Researcher: The target is the lactose-specific IIa component of the PTS system from Bacillota, and the binder is a nanobody.

Target sequence: MNDQEMDIFKIISAAGDSRGSAFEALRLARKGKFEEADAKMQEAKEKSIDAHDVQSKLITGEINGEKTETSLLMVHAQDHLMTSILARDLIEEMIGMLREQSEAKALH

Starting nanobody: QVQLQESGGGLVQPGGSLRLSCAASGFNIEFYSMSWVRQAPGEGREWVSSIYADGAFTWYADSVKGRFTIARDNVKNTLYLLMDSLKSDDTAVYYCAKVKVKRGGIHFDYWGQGTQVTVSS

Predicted starting complex, target first:
């Protein structure tokens, strides 16, 4: 696997890991297990940071004048990373709504 | 509770074919990249192939490219390795593994027990 293939693999695998953890967090929150859900959301954020680090190295290289060619595979990997971040953000909002519903029921 | 269980190994002549299976339980493979890694006697572990969650991307070591095919069935929660044109150098224990990306690299956080593939001349 060459360096570009490895970067694509890292980005897309981290995106999948992050999305998987976020969905697991949502399932935990639907069961009322909010502390476990928060731990899984933190895990999802950490996995996104790993993918972002790979992306940041590529951007820094381009700014510093390194000649790189953009491939459709790399663009597609970036799309998966961005959509996984969006999914995580949406799931965080959904967990917030579930928590508010749970707290409202406890007050009654 | 997470378990990966490989099967399908065996003794085969050079030029032969085998299909390995890896049944996962305790987690859904549908979200994760999965890999095959092999270990020959007296050697370290060697990455063989990886596949992205939806099956759209596959990666192969140069030593197996064109001969091996990785596949997944997310409904059955199972990973496959189709091995064609087997060579004596392919003799190894084959492991199924879940990919985990950590800062600075690729790691594997769950492993199976392995299935033996022996290619005898």
């Amino acid at each position: 696997m060459n360096d570009q293939e490895m970067d694509i693999f890292k980005i897309i695998s981290a995106a999948g890991d992050s999305r998987g953890s976020a969905f697991e967090a949502l399932r935990l929150a639907r069961k009322g297990k909010f502390e476990e859900a928060d731990a899984k959301m933190q895990e999802a954020k950490e996995k996104s940071i790993d993918a972002h680090d790979v992306q940041s190295k590529l951007i820094t290289g381009e700014i510093n004048g390194e000649k790189t060619e953009t491939s459709l595979l790399m663009v597609h990997a970036q799309d998966h990373l961005m959509t996984s971040i969006l999914a995580r953000d949406l799931i965080e909002e959904m967990i917030g709504m579930l928590r508010e519903q749970s707290e409202a029921k406890a007050l009654h | 509770q997470v378990q990966l269980q490989e099967s399908g190994g065996g003794l085969v002549q050079p030029g032969g074919s085998l299909r390995l299976s890896c049944a996962a339980s305790g987690f859904n493979i549908e979200f994760y990249s999965m890999s095959w890694v092999r270990q020959a006697p007296g050697e370290g572990r060697e990455w063989v192939s990886s596949i992205y969650a939806d099956g759209a991307f596959t990666w192969y070591a140069d030593s197996v490219k064109g001969r091996f095919t990785i596949a997944r069935d997310n409904v059955k929660n199972t990973l496959y390795l189709l091995m064609d044109s087997l060579k004596s150098d392919d003799t190894a224990v084959y492991y199924c593994a879940k990919v985990k990306v950590k800062r600075g690299g690729i790691h594997f956080d769950y492993w199976g027990q392995g299935t033996q593939v022996t290619v005898s001349s």

How does this design sit?

Modeller: All structures and outcomes here are computed predictions, with none measured experimentally. Numbering runs sequentially along each chain, without an antibody scheme.

The nanobody covers a mostly helical surface. In CDR1, F31 rests on target G20 and F23, Y32 lies over target D17 and G20, and S33 hydrogen-bonds to target S13. In CDR2, Y52 and F57 together cover target I12, L73, H76 and H80. Binder S50, W59, V99 and I106 surround target F9, while framework W47 meets target M1. In CDR3, V101 lies against target S13 and A14, and the R103 backbone hydrogen-bonds to target D50.

Each mutant is built on, and compared with, the best design so far, called the template.

Researcher: What happens with F57Y and G104Y?

Modeller: The pair is predicted to be strongly deleterious. Binder F57 sits against target I12, L73 and H76, while G104 in CDR3 only grazes target K10. The mutant has no reliable placement, so its contacts are unknown. A large ring in place of glycine might restrict the loop, but neither replacement is isolated.

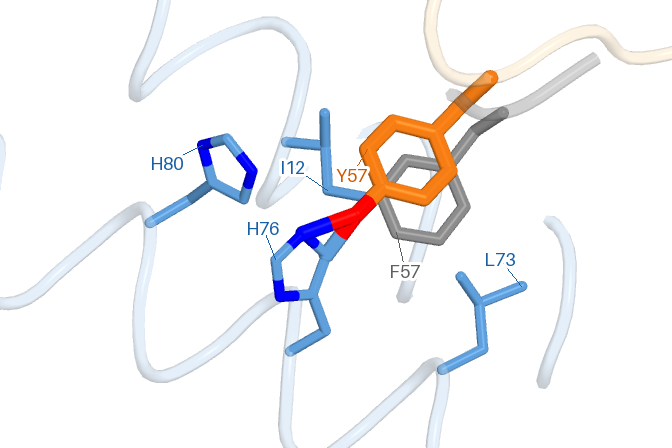
Binder F57Y beside target I12, L73, H76 and H80, with the old side chain gray, the new one orange and target residues blue. Throughout, dashed lines are the polar contacts of just the one model drawn; the text counts only contacts that most of the models share.

Researcher: And F31Y with K102Q?

Modeller: That is predicted to be neutral, so the template stays. Binder Y31 still covers target G20 and F23 and adds a hydrogen bond to target R27. Binder position 102 only brushes target D50 either way, but neighbouring R103 loses its backbone bond to that aspartate. Gain and loss may cancel.

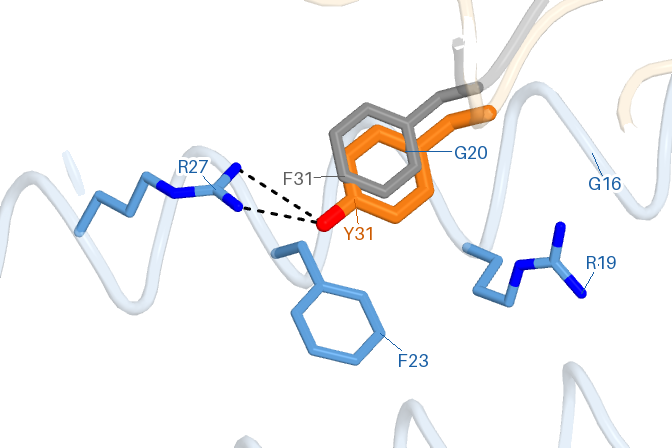
Binder F31Y with target G20, F23 and R27.

Researcher: What about V99F and G105D in CDR3?

Modeller: They are predicted to be deleterious. Binder V99 touches target F9, while G105 has no consistent partner. The larger ring could crowd target F9, but without a dependable model of this complex, the new aspartate is also a suspect.

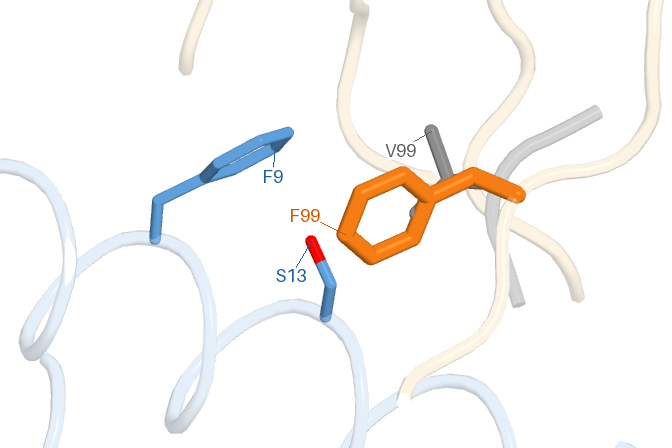
Binder V99F near target F9 and S13.

Researcher: How do Y32K and S35V in CDR1 fare?

Modeller: This mutant is predicted to be severely deleterious, and its position on the target is uncertain. Lysine removes the ring that covers target D17 and G20, and a possible attraction to the aspartate apparently does not rescue the pair. Binder S35 only skims target F9, though a branched valine there might disturb the nanobody's own packing.

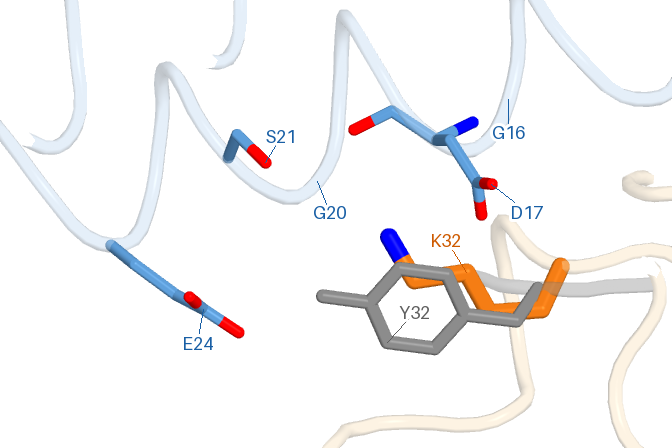
Binder Y32K with target G16, D17 and G20.

Researcher: And Y52R with V99I?

Modeller: The combination is predicted to be deleterious. Binder Y52 lies against target I12 and H80 and hydrogen-bonds to that histidine, while V99 meets target F9. No trustworthy arrangement emerges for the mutant. Long, positive arginine may suit the histidine patch poorly, or isoleucine may crowd target F9.

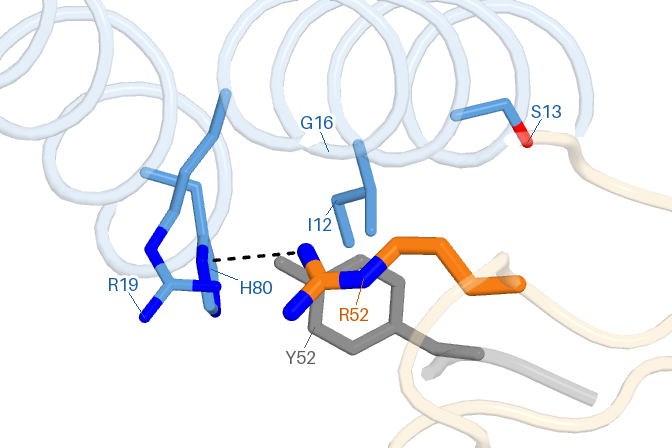
Binder Y52R near target I12, R19 and H80.

Researcher: What do Y52E and D54Y do?

Modeller: They are predicted to be beneficial, and both enter the template. Binder E52 gives up tyrosine's contact with target I12 but hydrogen-bonds to both target H76 and H80. Where binder D54 grazes target H80, Y54 leans on target R19. Elsewhere, binder W59 gains target E5 and binder Y32 loses target G20. A carboxylate accepting hydrogen bonds from neighbouring histidines is a plausible reason for the gain, although Y54 may contribute.

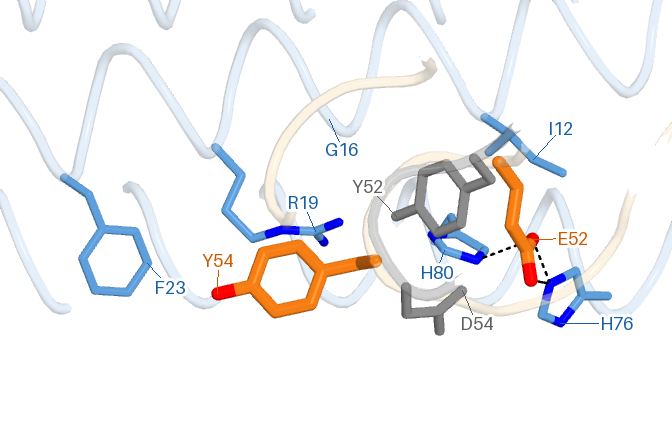
Binder Y52E and D54Y with target R19, H76 and H80.

Researcher: How about F31A and W59R?

Modeller: Together they are predicted to be strongly deleterious. Binder A31 abandons target G20 and F23, making a backbone hydrogen bond to target R19 instead. Binder W59 spans target M1, E5, F9 and I12, whereas R59 meets target M6 and F9. Binder W47 also loses target M1, and binder F57 loses target H76. New contacts, including a salt bridge from binder K98 to target D17, seem unable to offset the missing aromatic surfaces.

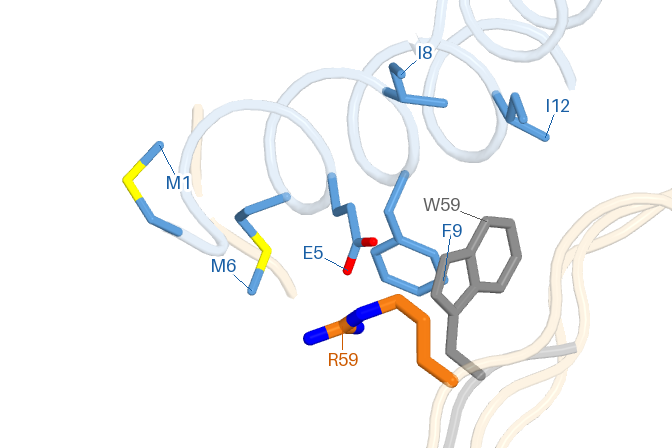
Binder W59R among target M1, E5, M6, F9 and I12.

Researcher: What comes of V101Y with I106H?

Modeller: That pair is predicted to be highly deleterious. In the template, binder V101 fits against target K10, S13 and A14, and I106 against target M6, F9 and K10. The mutant cannot be placed reliably. Rigid, more polar rings may fit badly where aliphatic side chains lie close to the helix.

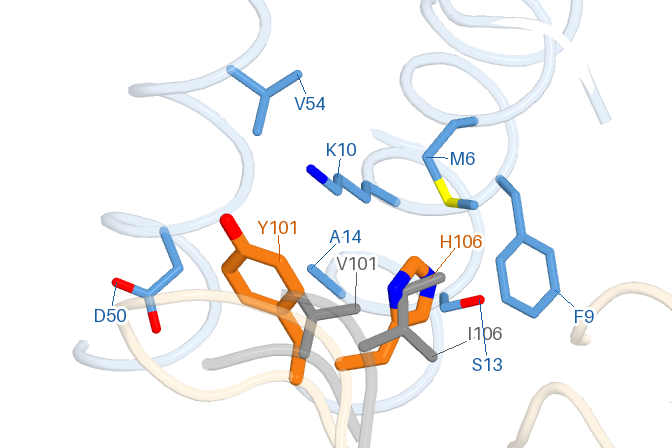
Binder V101Y and I106H with target M6, F9, K10, S13 and A14.

Researcher: And A53P with Y54N in CDR2?

Modeller: This mutant is predicted to be beneficial and becomes the template, retaining E52. Binder A53 lightly touches target I12, G16 and H80, and P53 brushes only I12. Binder N54 gives up tyrosine's contact with target R19 and skims target H76 and H80. The gains lie elsewhere: binder F31 reaches target R19, binder Y32 recovers target G20, and binder K98 forms a salt bridge with target D17. Proline restricts the backbone and asparagine suits turns, so together they may shape CDR2 in a way that seats the other loops better.

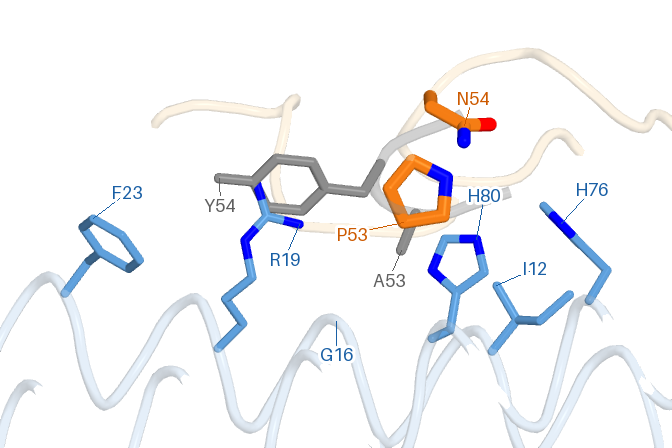
Binder A53P and Y54N near target I12, R19, H76 and H80.

Researcher: What is the effect of P53F and R103M?

Modeller: It is predicted to be strongly deleterious. Binder F53 presses against target I12, R19 and H80, reaching much more than proline, while position 103 remains in marginal contact with target D50. However, binder F31 loses target R19, and V101 loses the template's backbone hydrogen bond to target D17. The new ring may gain its contacts at the expense of the overall fit.

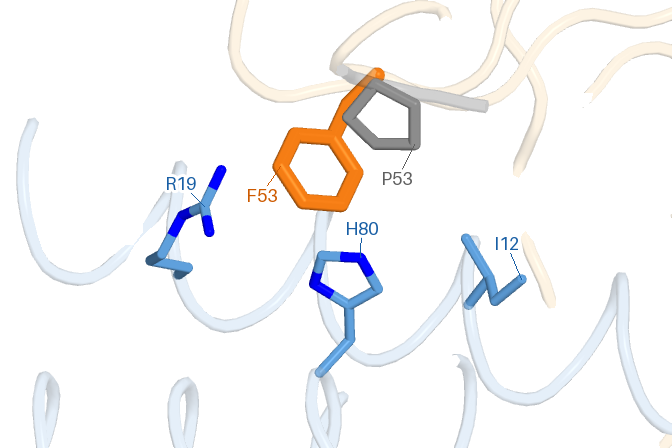
Binder P53F with target I12, R19 and H80.

Researcher: How does S50F with I106W fare?

Modeller: The pair is predicted to be severely deleterious, with no convincing bound arrangement. Binder S50 and I106 both touch target F9, and I106 also meets target K10. Adding large rings probably overfills the space around the target's phenylalanine.

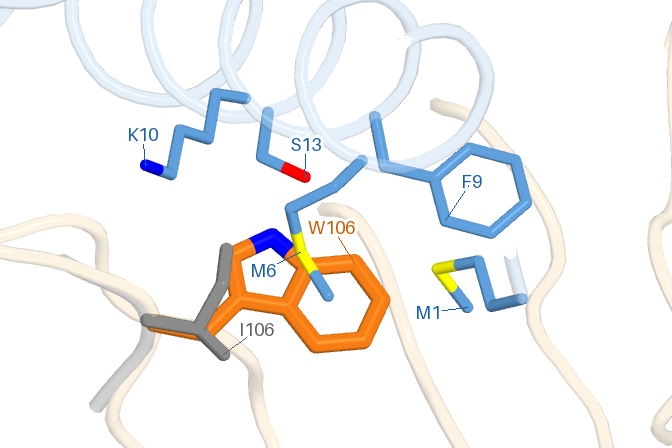
Binder I106W near target M6, F9 and K10.

Researcher: And K100V with I106V?

Modeller: These are predicted to be neutral and are not carried forward. Binder V106 keeps isoleucine's contacts with target F9 and K10, suggesting that a smaller branched side chain suffices. Binder position 100 only grazes target D17 before and after. The backbone bond from binder V101 to target D17 disappears without an evident cost.

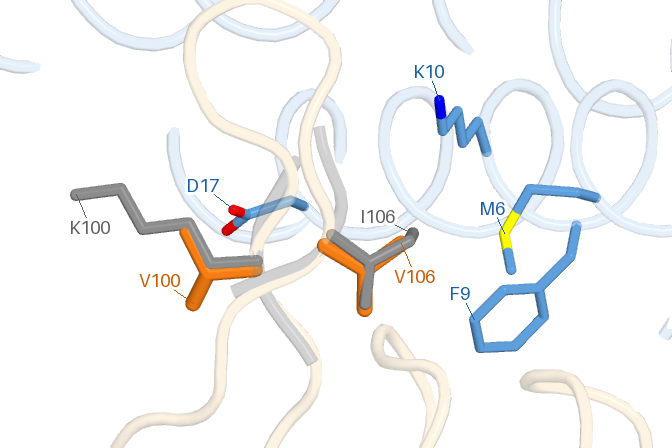
Binder I106V and K100V with target F9, K10 and D17.

Researcher: What about F31L and I106M?

Modeller: That mutant is predicted to be deleterious. Binder L31 keeps target G20 and F23 but exchanges packing against target R19 for a backbone hydrogen bond. Binder M106 keeps target F9 and shifts from target K10 to M6. Binder P53 and V99 pick up target H80 and S13, respectively, while V101 again loses its backbone bond. A flat ring at 31 or branching at 106 may matter beyond hydrophobicity alone.

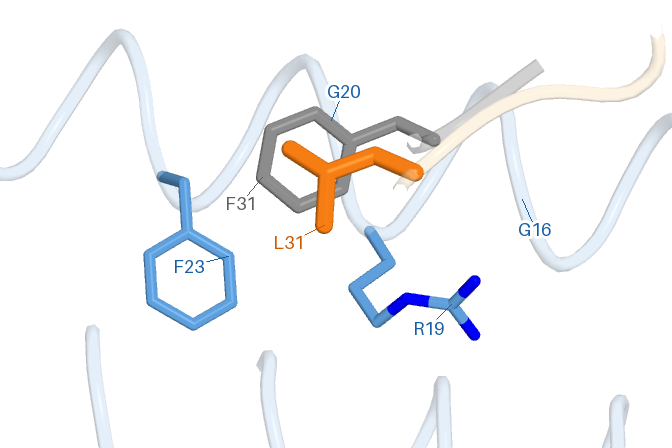
Binder F31L beside target R19, G20 and F23.

Researcher: What happens with P53T and W59F?

Modeller: They are predicted to be deleterious. Binder F59 retains tryptophan's contacts with target M1, E5 and F9, and T53, like proline, makes only glancing contact. Yet binder E52 loses its packing against target H76 and its hydrogen bond to target H80, and binder Y32 loses target G20. This fits a role for proline in positioning CDR2, although the smaller ring at 59 could share the blame.

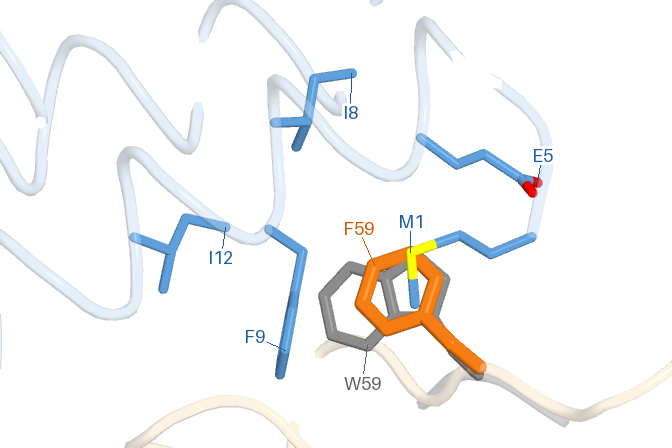
Binder W59F with target M1, E5 and F9.

Researcher: And S33F with E52L?

Modeller: The combination is predicted to be strongly deleterious. Binder S33 nestles against target F9 and S13, hydrogen-bonding to the serine, and E52 bonds to target H76 and H80. Neither new side chain can form those bonds, and phenylalanine needs much more room. Either could explain why no credible complex emerges.

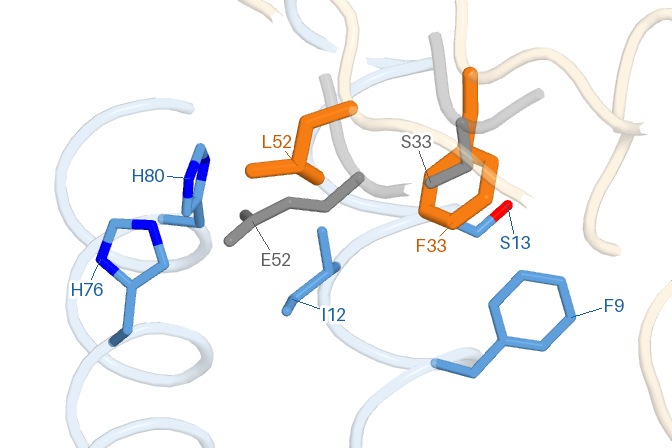
Binder S33F and E52L near target F9, S13, H76 and H80.

Researcher: What does F57Y do alongside G105K?

Modeller: This pair is predicted to be neutral, leaving the template unchanged. Binder Y57 keeps target L73 but loses H76, and K105 has no steady partner where glycine brushes target K10. Binder V99 gains target S13, R103 regains its backbone bond to target D50, and V101 loses its own to target D17. Tolerance of Y57 here points to G104Y as the problem in the earlier F57Y mutant, though the templates differ.

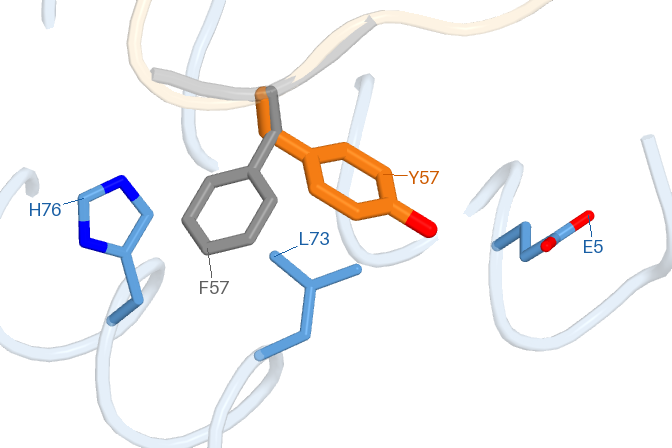
Binder F57Y with target E5, L73 and H76.

Researcher: Which design is best overall?

Modeller: The one carrying Y52E, A53P and D54N relative to the start. Together they are predicted to be strongly beneficial, with moderate confidence in the modelled interface.

Final nanobody: QVQLQESGGGLVQPGGSLRLSCAASGFNIEFYSMSWVRQAPGEGREWVSSIEPNGAFTWYADSVKGRFTIARDNVKNTLYLLMDSLKSDDTAVYYCAKVKVKRGGIHFDYWGQGTQVTVSS

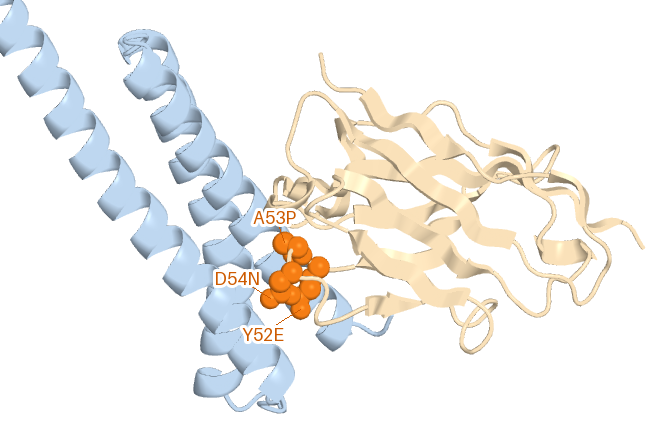
The whole final complex, with the target pale blue, the binder pale orange and side chains that differ from the start as orange spheres.

Researcher: So what does this target want from a binder?

Modeller: Because the replacements come in pairs, preferences at single positions are inferences. The predictions favor glutamate at binder 52, facing target H76 and H80, followed by the turn-friendly P53 and N54. They favor aromatic rings at binder 31 and 32 over the helix around target G20, phenylalanine or tyrosine at 57 against target L73, and tryptophan at 59 beside target M1, E5 and F9. The best design also has a small, polar S33 bonding to target S13 and a positive K98 pairing with target D17.

Along target F9 to A14, the predictions favor the binder's compact S50, V99 and V101, with isoleucine or valine at 106. They disfavor mutants that put rings at those positions or at 33, 53 or 104, that strip the rings from 31, 32 or 59, or that place arginine or leucine at 52.